# Substitutions in a minibinder against a Neisseria meningitidis DUF86 domain-containing protein

The target was a DUF86 domain-containing protein from Neisseria meningitidis.

Target sequence: MKMQKELSVYLKQILQAAQYIRLYTDKMDYGQFSADTKTVQAVVFNLFLIGENATHILKSYPEFAEETKYLNWIGMRGYCAIGLPMATLK

Starting binder sequence: MSEEEITEEEYEEFMEEEAKKLGFTDPKMKANYRALYMIHYIGVMAYLPLVDPKAKEYFGDEAILIAKAVMKYSPKEDLDIFLENLEEALEKA

Modelled complex:
């Protein structure tokens, strides 16, 4: 079904983004991470992707989000705000 | 040293207390909360270089200490738990 494929796509994109964050932060301490600008930016991008896809799931599949609330969809949605530093220039 | 570094015991106690405050007493919810908390503080670590002069203003001293503890004490297992829970949810979809 088309609807289930779209939900699966959102979920797979969150999964892949989380896997990249795991990979990019592996064996790093704070000093190493904060000095590695490319890695920092890659992690920020993947956090934003998690937030974007979680927002889609909360909006388009609210019953699924309720059934799986142990994943904390609202917490994941908040990662959109992390994507730019309060890039809320306002 | 407490103002510059959180010990592993303090980190584990903090994570347990936060989960209880939010009502995540179910083992599955607690494990998933811990994983997402870790990802959140990796995000704090990602933004520290971008906001360096104002890092404490944006995140607070405690959040920065927790972010450093996350990088030091959180094993890959926390992300593995989150990934496993996502895979389980994908099966339900």
């Amino acid at each position: 079904m088309k609807m289930q494929k779209e939900l699966s796509v959102y979920l797979k994109q969150i999964l892949q983004a989380a896997q990249y964050i795991r990979l990019y932060t592996d064996k790093m301490d704070y000093g190493q991470f904060s000095a590695d600008t490319k890695t920092v930016q890659a992690v920020v991008f993947n956090l934003f992707l998690i937030g974007e896809n979680a927002t889609h799931i909360l909006k388009s599949y609210p019953e699924f989000a309720e059934e799986t609330k142990y994943l904390n969809w609202i917490g994941m949605r908040g990662y959109c705000a992390i994507g730019l530093p309060m890039a809320t220039l306002k | 040293m407490s103002e510059e570094e959180i010990t592993e015991e303090e980190y584990e106690e903090f994570m347990e207390e936060e989960a209880k405050k939010l009502g995540f007493t179910d083992p599955k919810m607690k494990a998933n909360y811990r994983a997402l908390y870790m990802i959140h503080y990796i995000g704090v670590m990602a933004y520290l270089p971008l906001v360096d002069p104002k890092a404490k203003e944006y995140f607070g001293d405690e959040a920065i200490l927790i972010a450093k503890a996350v990088m030091k004490y959180s094993p890959k297992e926390d992300l593995d738990i989150f990934l496993e829970n996502l895979e389980e949810a994908l099966e339900k979809a």

All structures were computed rather than measured, and each effect on binding was judged from a prediction model's assessment of the interface.

1. Pro49Val replaced a proline in binder helix 2 that rested against target Ser34. The variant ranked about level with the starting design, which remained the template (the best design so far, on which each round was built). Valine only grazed target Tyr30, suggesting that the contact with Ser34 had contributed little.

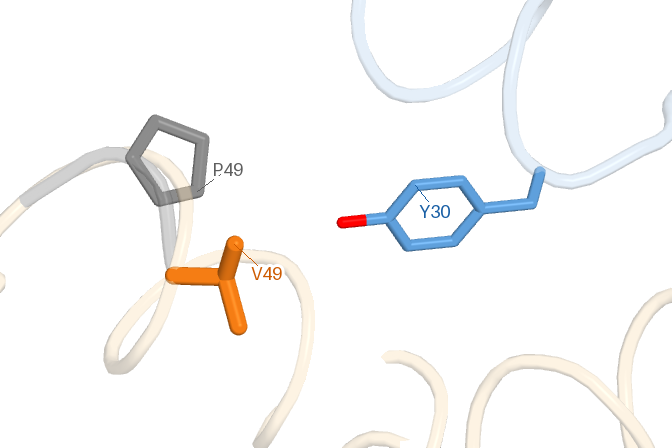
Pro49Val near target Tyr30, with the old binder laid onto the new pose, the old side chain in gray, the new one in orange and the target in blue. These views use one predicted model apiece and draw its polar contacts as dashes; some don't hold up in repeat predictions, and the text doesn't count them.

2. Lys76Val removed a helix 5 lysine that formed a salt bridge with target Asp26 but also lay near the like charge of target Arg22. The ranking hardly moved, and lysine was kept. Valine made little contact with either residue, so the loss of an attraction may have been offset by relief from a repulsion.

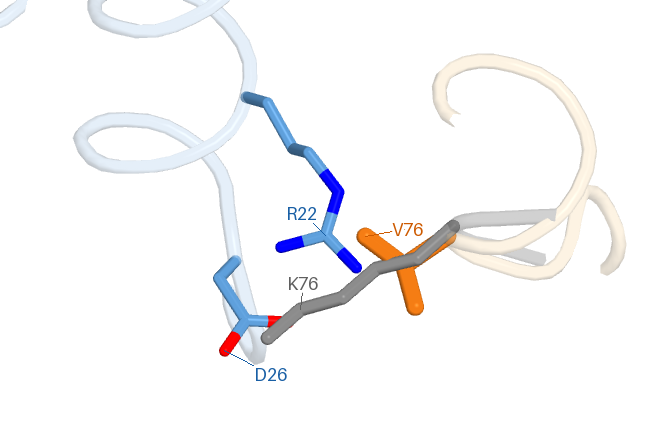
Lys76Val beside target Arg22 and Asp26.

3. Lys68Glu reversed the charge of a helix 4 residue that lay against target Tyr30. This variant ranked better and became the template. Glutamate still touched Tyr30, but the pose shifted: binder Ile42 moved from target Ile21 to Tyr30 and Phe33, binder Ile39 moved from target Tyr79 to Ile21, and binder Asn32 lost its packing against target Tyr70. The glutamate's own contact did not explain the gain, which may have come from the reseating of helix 2.

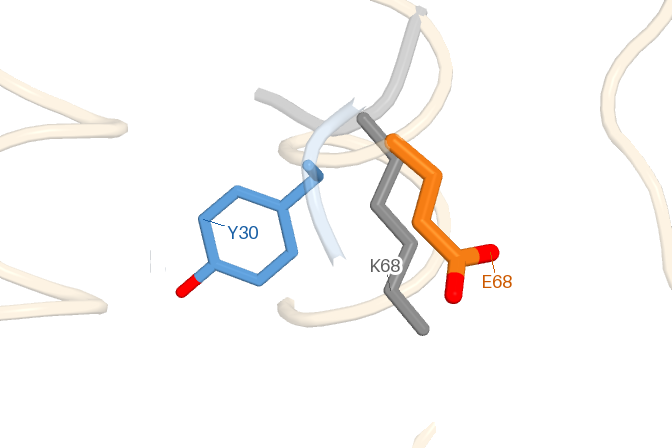
Lys68Glu next to target Tyr30.

4. Leu36Ala shortened a helix 2 side chain that contacted target Met76 and Tyr79. The result was a poorer predicted binder and was set aside. Alanine touched target Leu71 instead, and the pose changed. Although some contacts formed elsewhere, target Tyr30 lost its packing with binder Ile42 and its hydrogen bonds to the backbone of binder Met45 and Ala46. A methyl group was probably too short to maintain the spacing between the two proteins.

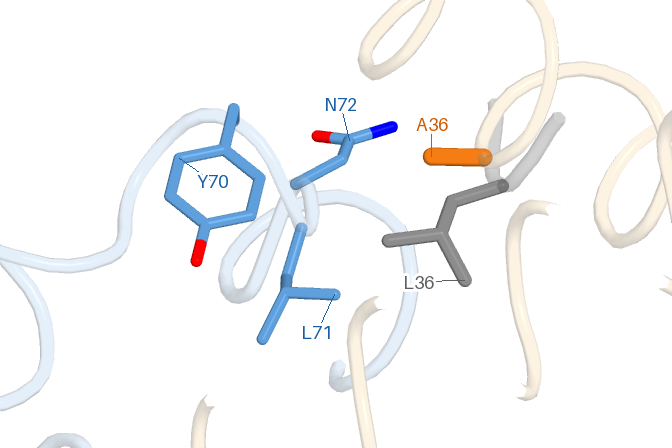
Leu36Ala with target Tyr70, Leu71 and Asn72, the old binder superimposed on the new pose.

5. Lys28Arg exchanged one basic residue for another where helix 2 met target Tyr70. The two designs ranked alike, so the template was retained. Arginine lay against the same tyrosine, and its broader guanidinium group apparently added nothing to what a long, positively charged side chain already supplied.

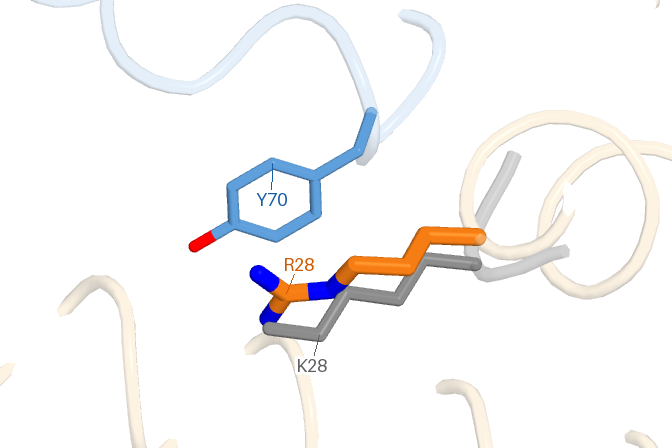
Lys28Arg alongside target Tyr70.

6. Leu86His altered a helix 5 leucine that sat among target Ile14, Leu15 and Leu71. The variant ranked far worse, and leucine stayed. Histidine kept target Leu71 and reached Met76 but no longer touched Ile14 or Leu15, while binder Ile42 and Ala46 lost packing against target Tyr30. A flat, polar imidazole was likely a poor match for this aliphatic patch, whose side chains could not replace its hydrogen bonds to water.

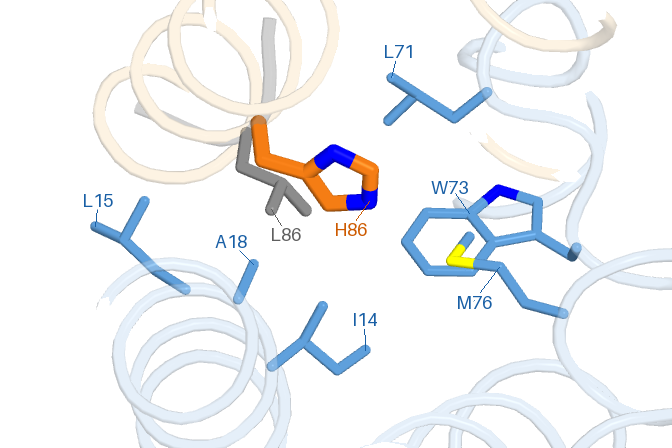
Leu86His among target Ile14, Leu15, Ala18, Leu71, Trp73 and Met76.

7. Ile39Glu placed an acid in helix 2, where isoleucine had contacted target Ile21 and Leu47. It ranked worse than the template and was not carried forward. Glutamate held on to Ile21 alone, and contacts of binder Ile42 with target Tyr30 and of binder Leu83 with target Arg22 disappeared. The likely cost was that of partly burying a carboxylate against nonpolar side chains.

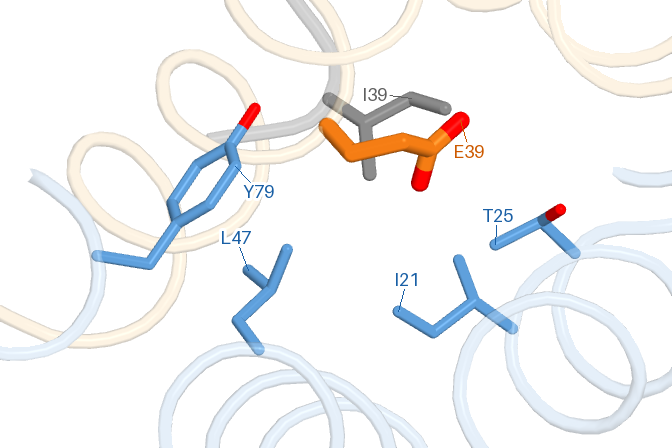
Ile39Glu with target Ile21, Thr25, Leu47 and Tyr79.

8. Ala67His enlarged a helix 4 residue that abutted target Tyr30. This gave a poorer predicted binder, and alanine was retained. Histidine also touched Tyr30, but the tyrosine lost its contact with binder Ile42 and its hydrogen bonds to the backbone of binder Met45 and Ala46. The added bulk may have eased the tyrosine away from its seat on helix 2.

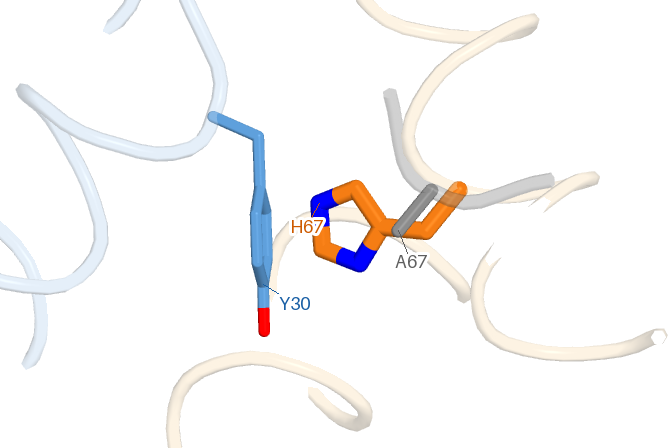
Ala67His beside target Tyr30.

9. Leu79Tyr introduced an aromatic ring in binder helix 5, at a leucine that leaned on target Arg22. The variant ranked far better and became the template, now carrying Lys68Glu/Leu79Tyr. Tyrosine preserved the Arg22 contact, packed against target Ala18 and formed a hydrogen bond to that residue's backbone. Elsewhere, binder Phe24 met target Asn72, and binder Asn32 and Asn85 gained interactions with target Leu71, although binder Phe82 left Leu71 and binder Leu83 left Arg22. The benefit plausibly arose because the ring supplied packing surface while holding its hydroxyl within reach of the target main chain.

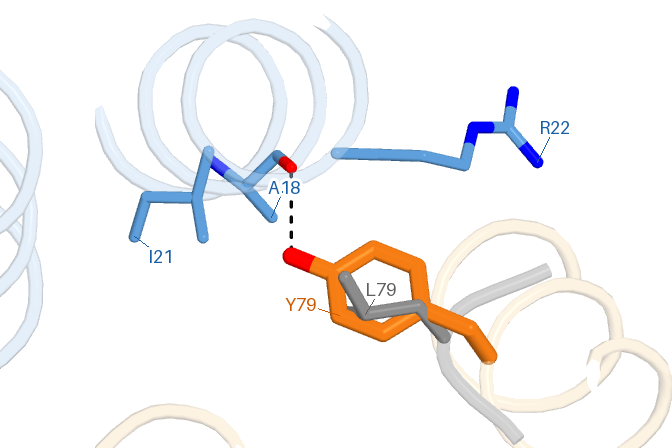
Leu79Tyr with target Ala18, Ile21 and Arg22.

10. Leu36Glu put a charge at the helix 2 position that contacted target Met76 and Tyr79. The ranking was essentially unchanged, and the template kept leucine. Glutamate still reached Met76, and its backbone formed a hydrogen bond with target Tyr79, while contacts around target Tyr70 and Leu71 were both gained and lost. Together with round 4, this suggested that side-chain length mattered more here than strict hydrophobicity.

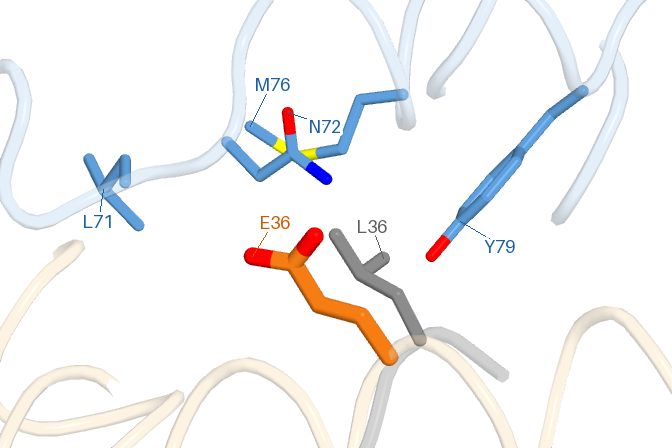
Leu36Glu near target Leu71, Asn72, Met76 and Tyr79.

11. His40Phe changed a helix 2 residue lying against target Tyr79 and Ala81. The variant was neither a better nor a poorer predicted binder and was not adopted. Phenylalanine maintained the tyrosine contact but not the one with Ala81. Either ring seemed adequate, with no evident need for the polar nitrogens of histidine.

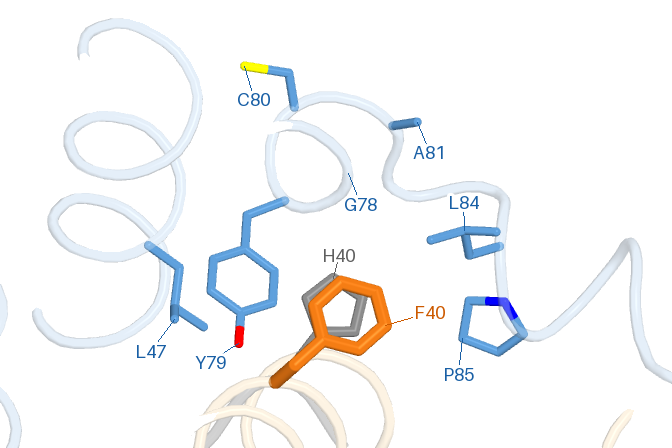
His40Phe with surrounding target residues, including Leu47, Tyr79, Ala81 and Pro85.

12. Ala93Val modified the binder's C-terminal residue, which touched target Leu7 and made a hydrogen bond through its backbone to target Gln4. It ranked on a par with the template, which was retained. Valine kept both interactions and added packing against target Gln4, Ser8 and Phe64. These extra contacts may have counted for little because chain ends tend to be mobile.

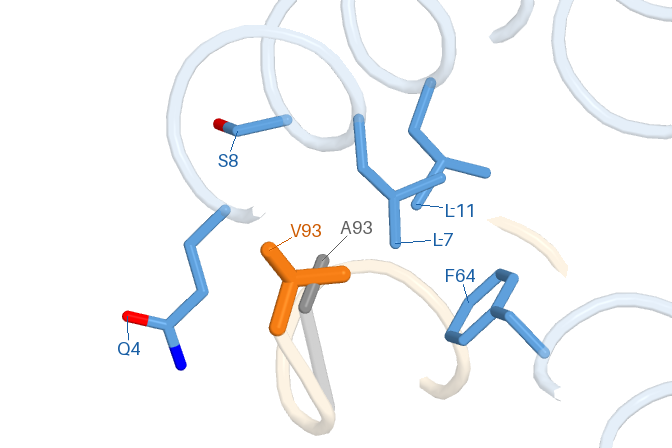
Ala93Val among target Gln4, Leu7, Ser8, Leu11 and Phe64.

13. Tyr37Phe removed the hydroxyl from a helix 2 residue that had no persistent contact with the target. No appreciable change in rank followed, and tyrosine was kept. Phenylalanine likewise found no stable partner, consistent with a peripheral position. The accompanying loss of contact between binder Leu83 and target Gln19 appeared to be tolerated.

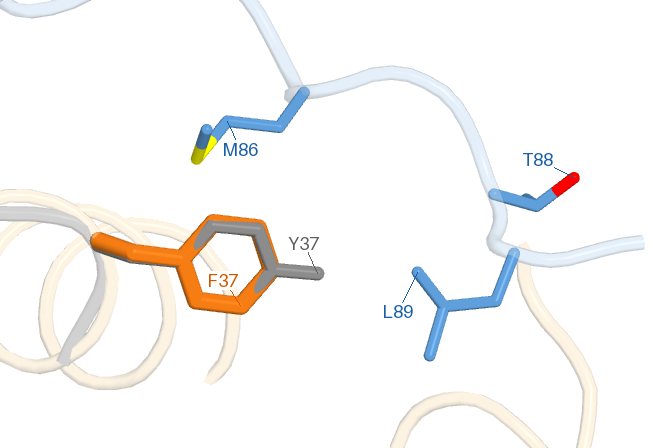
Tyr37Phe shown with target Met86, Thr88 and Leu89.

14. Glu88Ala trimmed a helix 5 glutamate that only brushed target Tyr70. Variant and template ranked similarly, and the substitution was left out. Alanine was just as marginal to the interface, so neither the charge nor the length of this side chain seemed important to predicted binding.

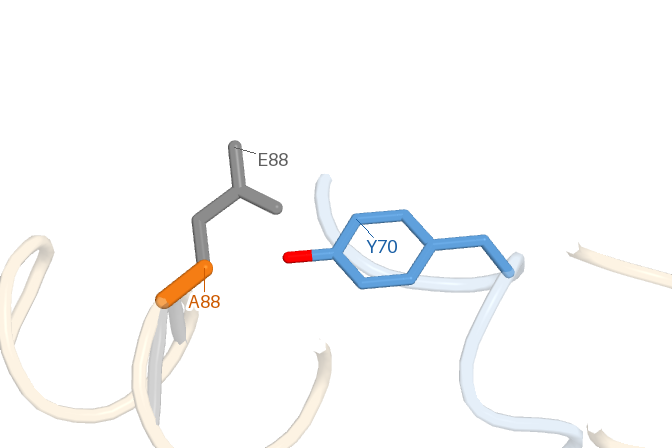
Glu88Ala near target Tyr70.

15. Ala46Leu lengthened a helix 2 residue that contacted target Tyr30, Phe33, Ser34 and Val40 and whose backbone was hydrogen-bonded to Tyr30. The variant was a far poorer predicted binder and was dropped. Leucine touched only Tyr30 and Phe33, without the hydrogen bond, and binder Phe24, Ile39 and Ile42 parted from target Asn72, Ile21 and Tyr30, respectively. Alanine probably already filled the available space, so that a larger group propped the surfaces apart.

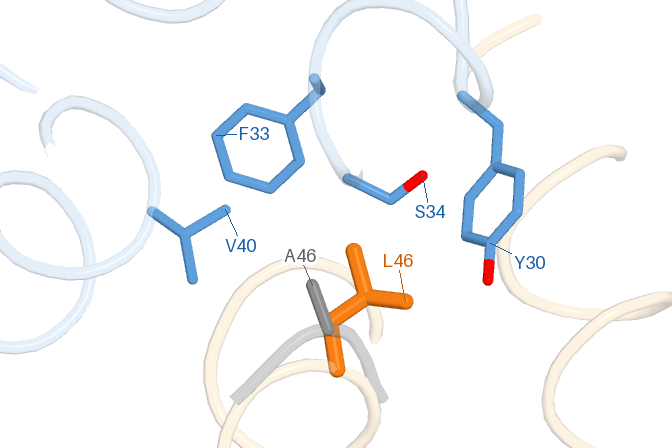
Ala46Leu with target Tyr30, Phe33, Ser34 and Val40.

16. Ile42Met replaced a branched helix 2 side chain that rested on target Tyr30 and Phe33. The rank stayed about the same, as did the choice of template. Methionine retained Phe33 and traded Tyr30 for target Thr25, which in turn lost its contact with binder Met71. The flexible side chain seemed to redistribute the nonpolar packing without improving it.

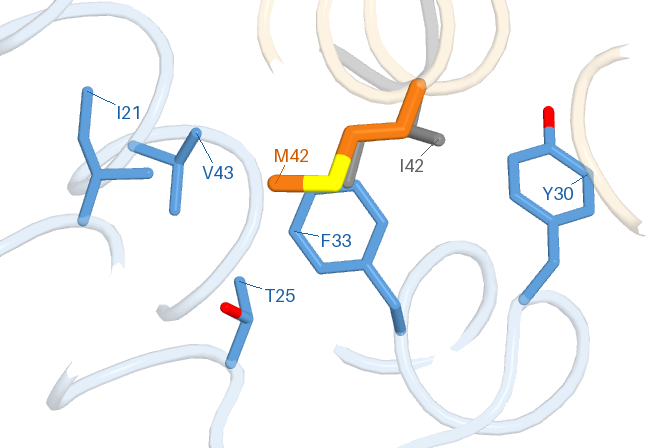
Ile42Met among target Ile21, Thr25, Tyr30, Phe33 and Val43.

17. Phe59Tyr added a hydroxyl to a binder loop residue in contact with target Met86. The variant ranked level with the template and was not taken forward. Tyrosine made the same contact, and binder Tyr41 newly touched target Pro85. The hydroxyl formed no hydrogen bond to the target, which may explain why it offered no advantage.

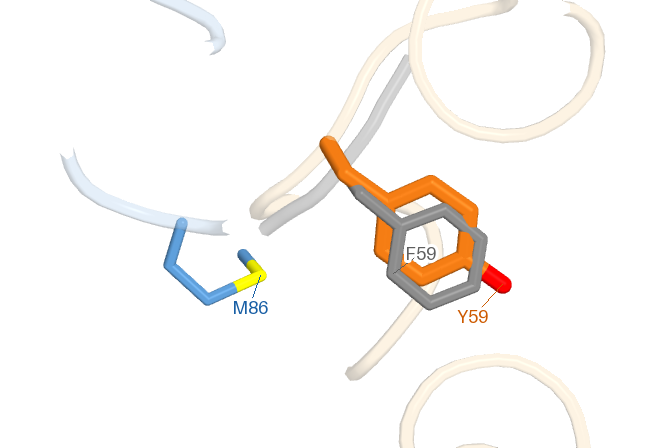
Phe59Tyr beside target Met86.

18. Phe59Val exchanged the same loop ring, which lay on target Met86, for a small branched side chain. This made no real difference to the ranking, and phenylalanine remained. Valine had no lasting contact with the target. With round 17, this implied that the loop's contact with Met86 was dispensable.

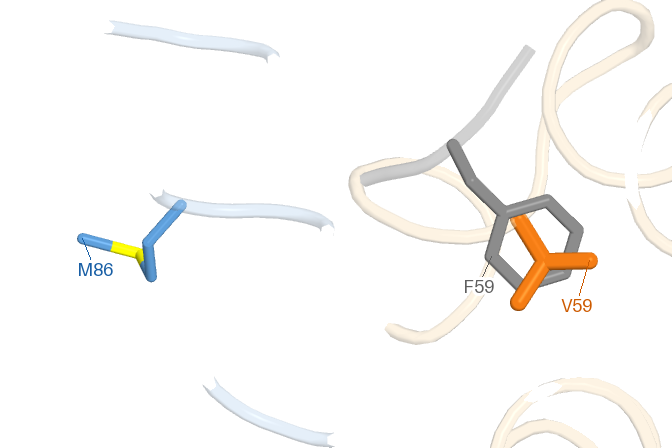
Phe59Val shown with target Met86.

19. Tyr33Ile replaced a helix 2 tyrosine that made only glancing contact with target Asn72. It ranked far worse, leaving the template in place. Isoleucine lightly touched target Asn72 and Tyr79, and binder Tyr37 gained contact with the latter. However, binder Asn32 lost both its packing and its hydrogen bond to target Leu71, and binder Phe82 separated from target Ala18. Direct contacts did not account for so large an effect; the tyrosine may have supported the binder's own fold or positioned its neighbors.

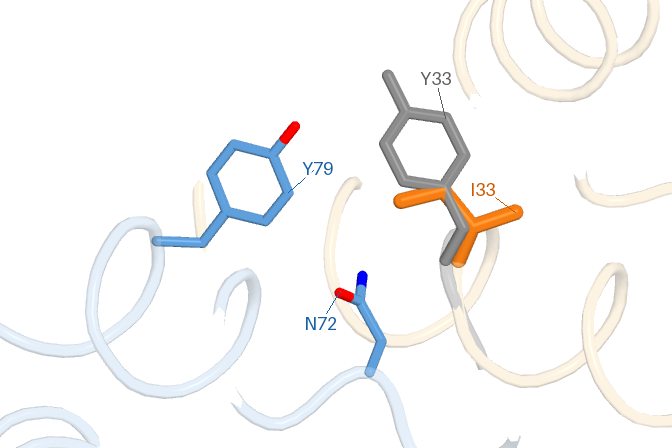
Tyr33Ile near target Asn72 and Tyr79.

The best design overall was Lys68Glu/Leu79Tyr, the template from round 9 onward. It ranked far better than the starting design, and its interface was predicted with confidence.

Final binder sequence: MSEEEITEEEYEEFMEEEAKKLGFTDPKMKANYRALYMIHYIGVMAYLPLVDPKAKEYFGDEAILIAEAVMKYSPKEDYDIFLENLEEALEKA

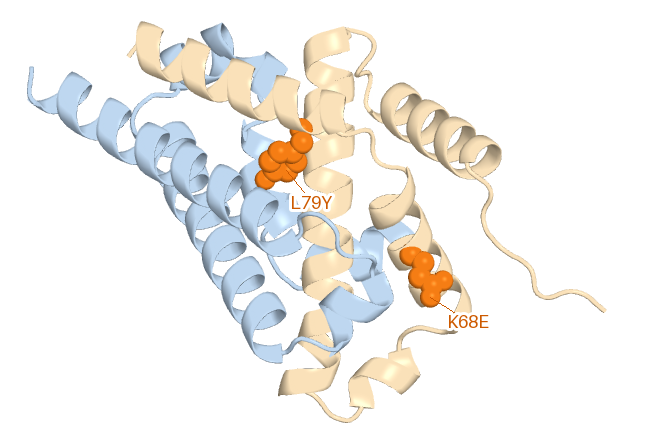
The whole final complex, with the target in pale blue, the binder in pale orange and the Lys68Glu/Leu79Tyr side chains as orange spheres.

Taken together, the predictions favored an interface carried by binder helices 2 and 5, with helix 4 helping to enclose target Tyr30. In helix 5, they favored tyrosine at position 79, able to lie along target Arg22 and reach the backbone of target Ala18, and leucine at 86 against target Ile14, Leu15 and Leu71. In helix 2, they favored a nonpolar residue at 39 facing target Ile21 and Leu47, a side chain at 36 long enough to reach target Met76, either isoleucine or methionine at 42, and retention of Tyr33 despite its slight direct contact. Around target Tyr30, alanine was preferred at binder positions 46 and 67, and glutamate over lysine at 68. The substitutions tried at binder positions 28, 37, 40, 49, 59, 76, 88 and 93 made little difference, even where they added contacts. The predictions argued against extra bulk at binder positions 46 and 67, polar or charged groups at 39 and 86, truncation at 36, and isoleucine in place of the aromatic residue at 33.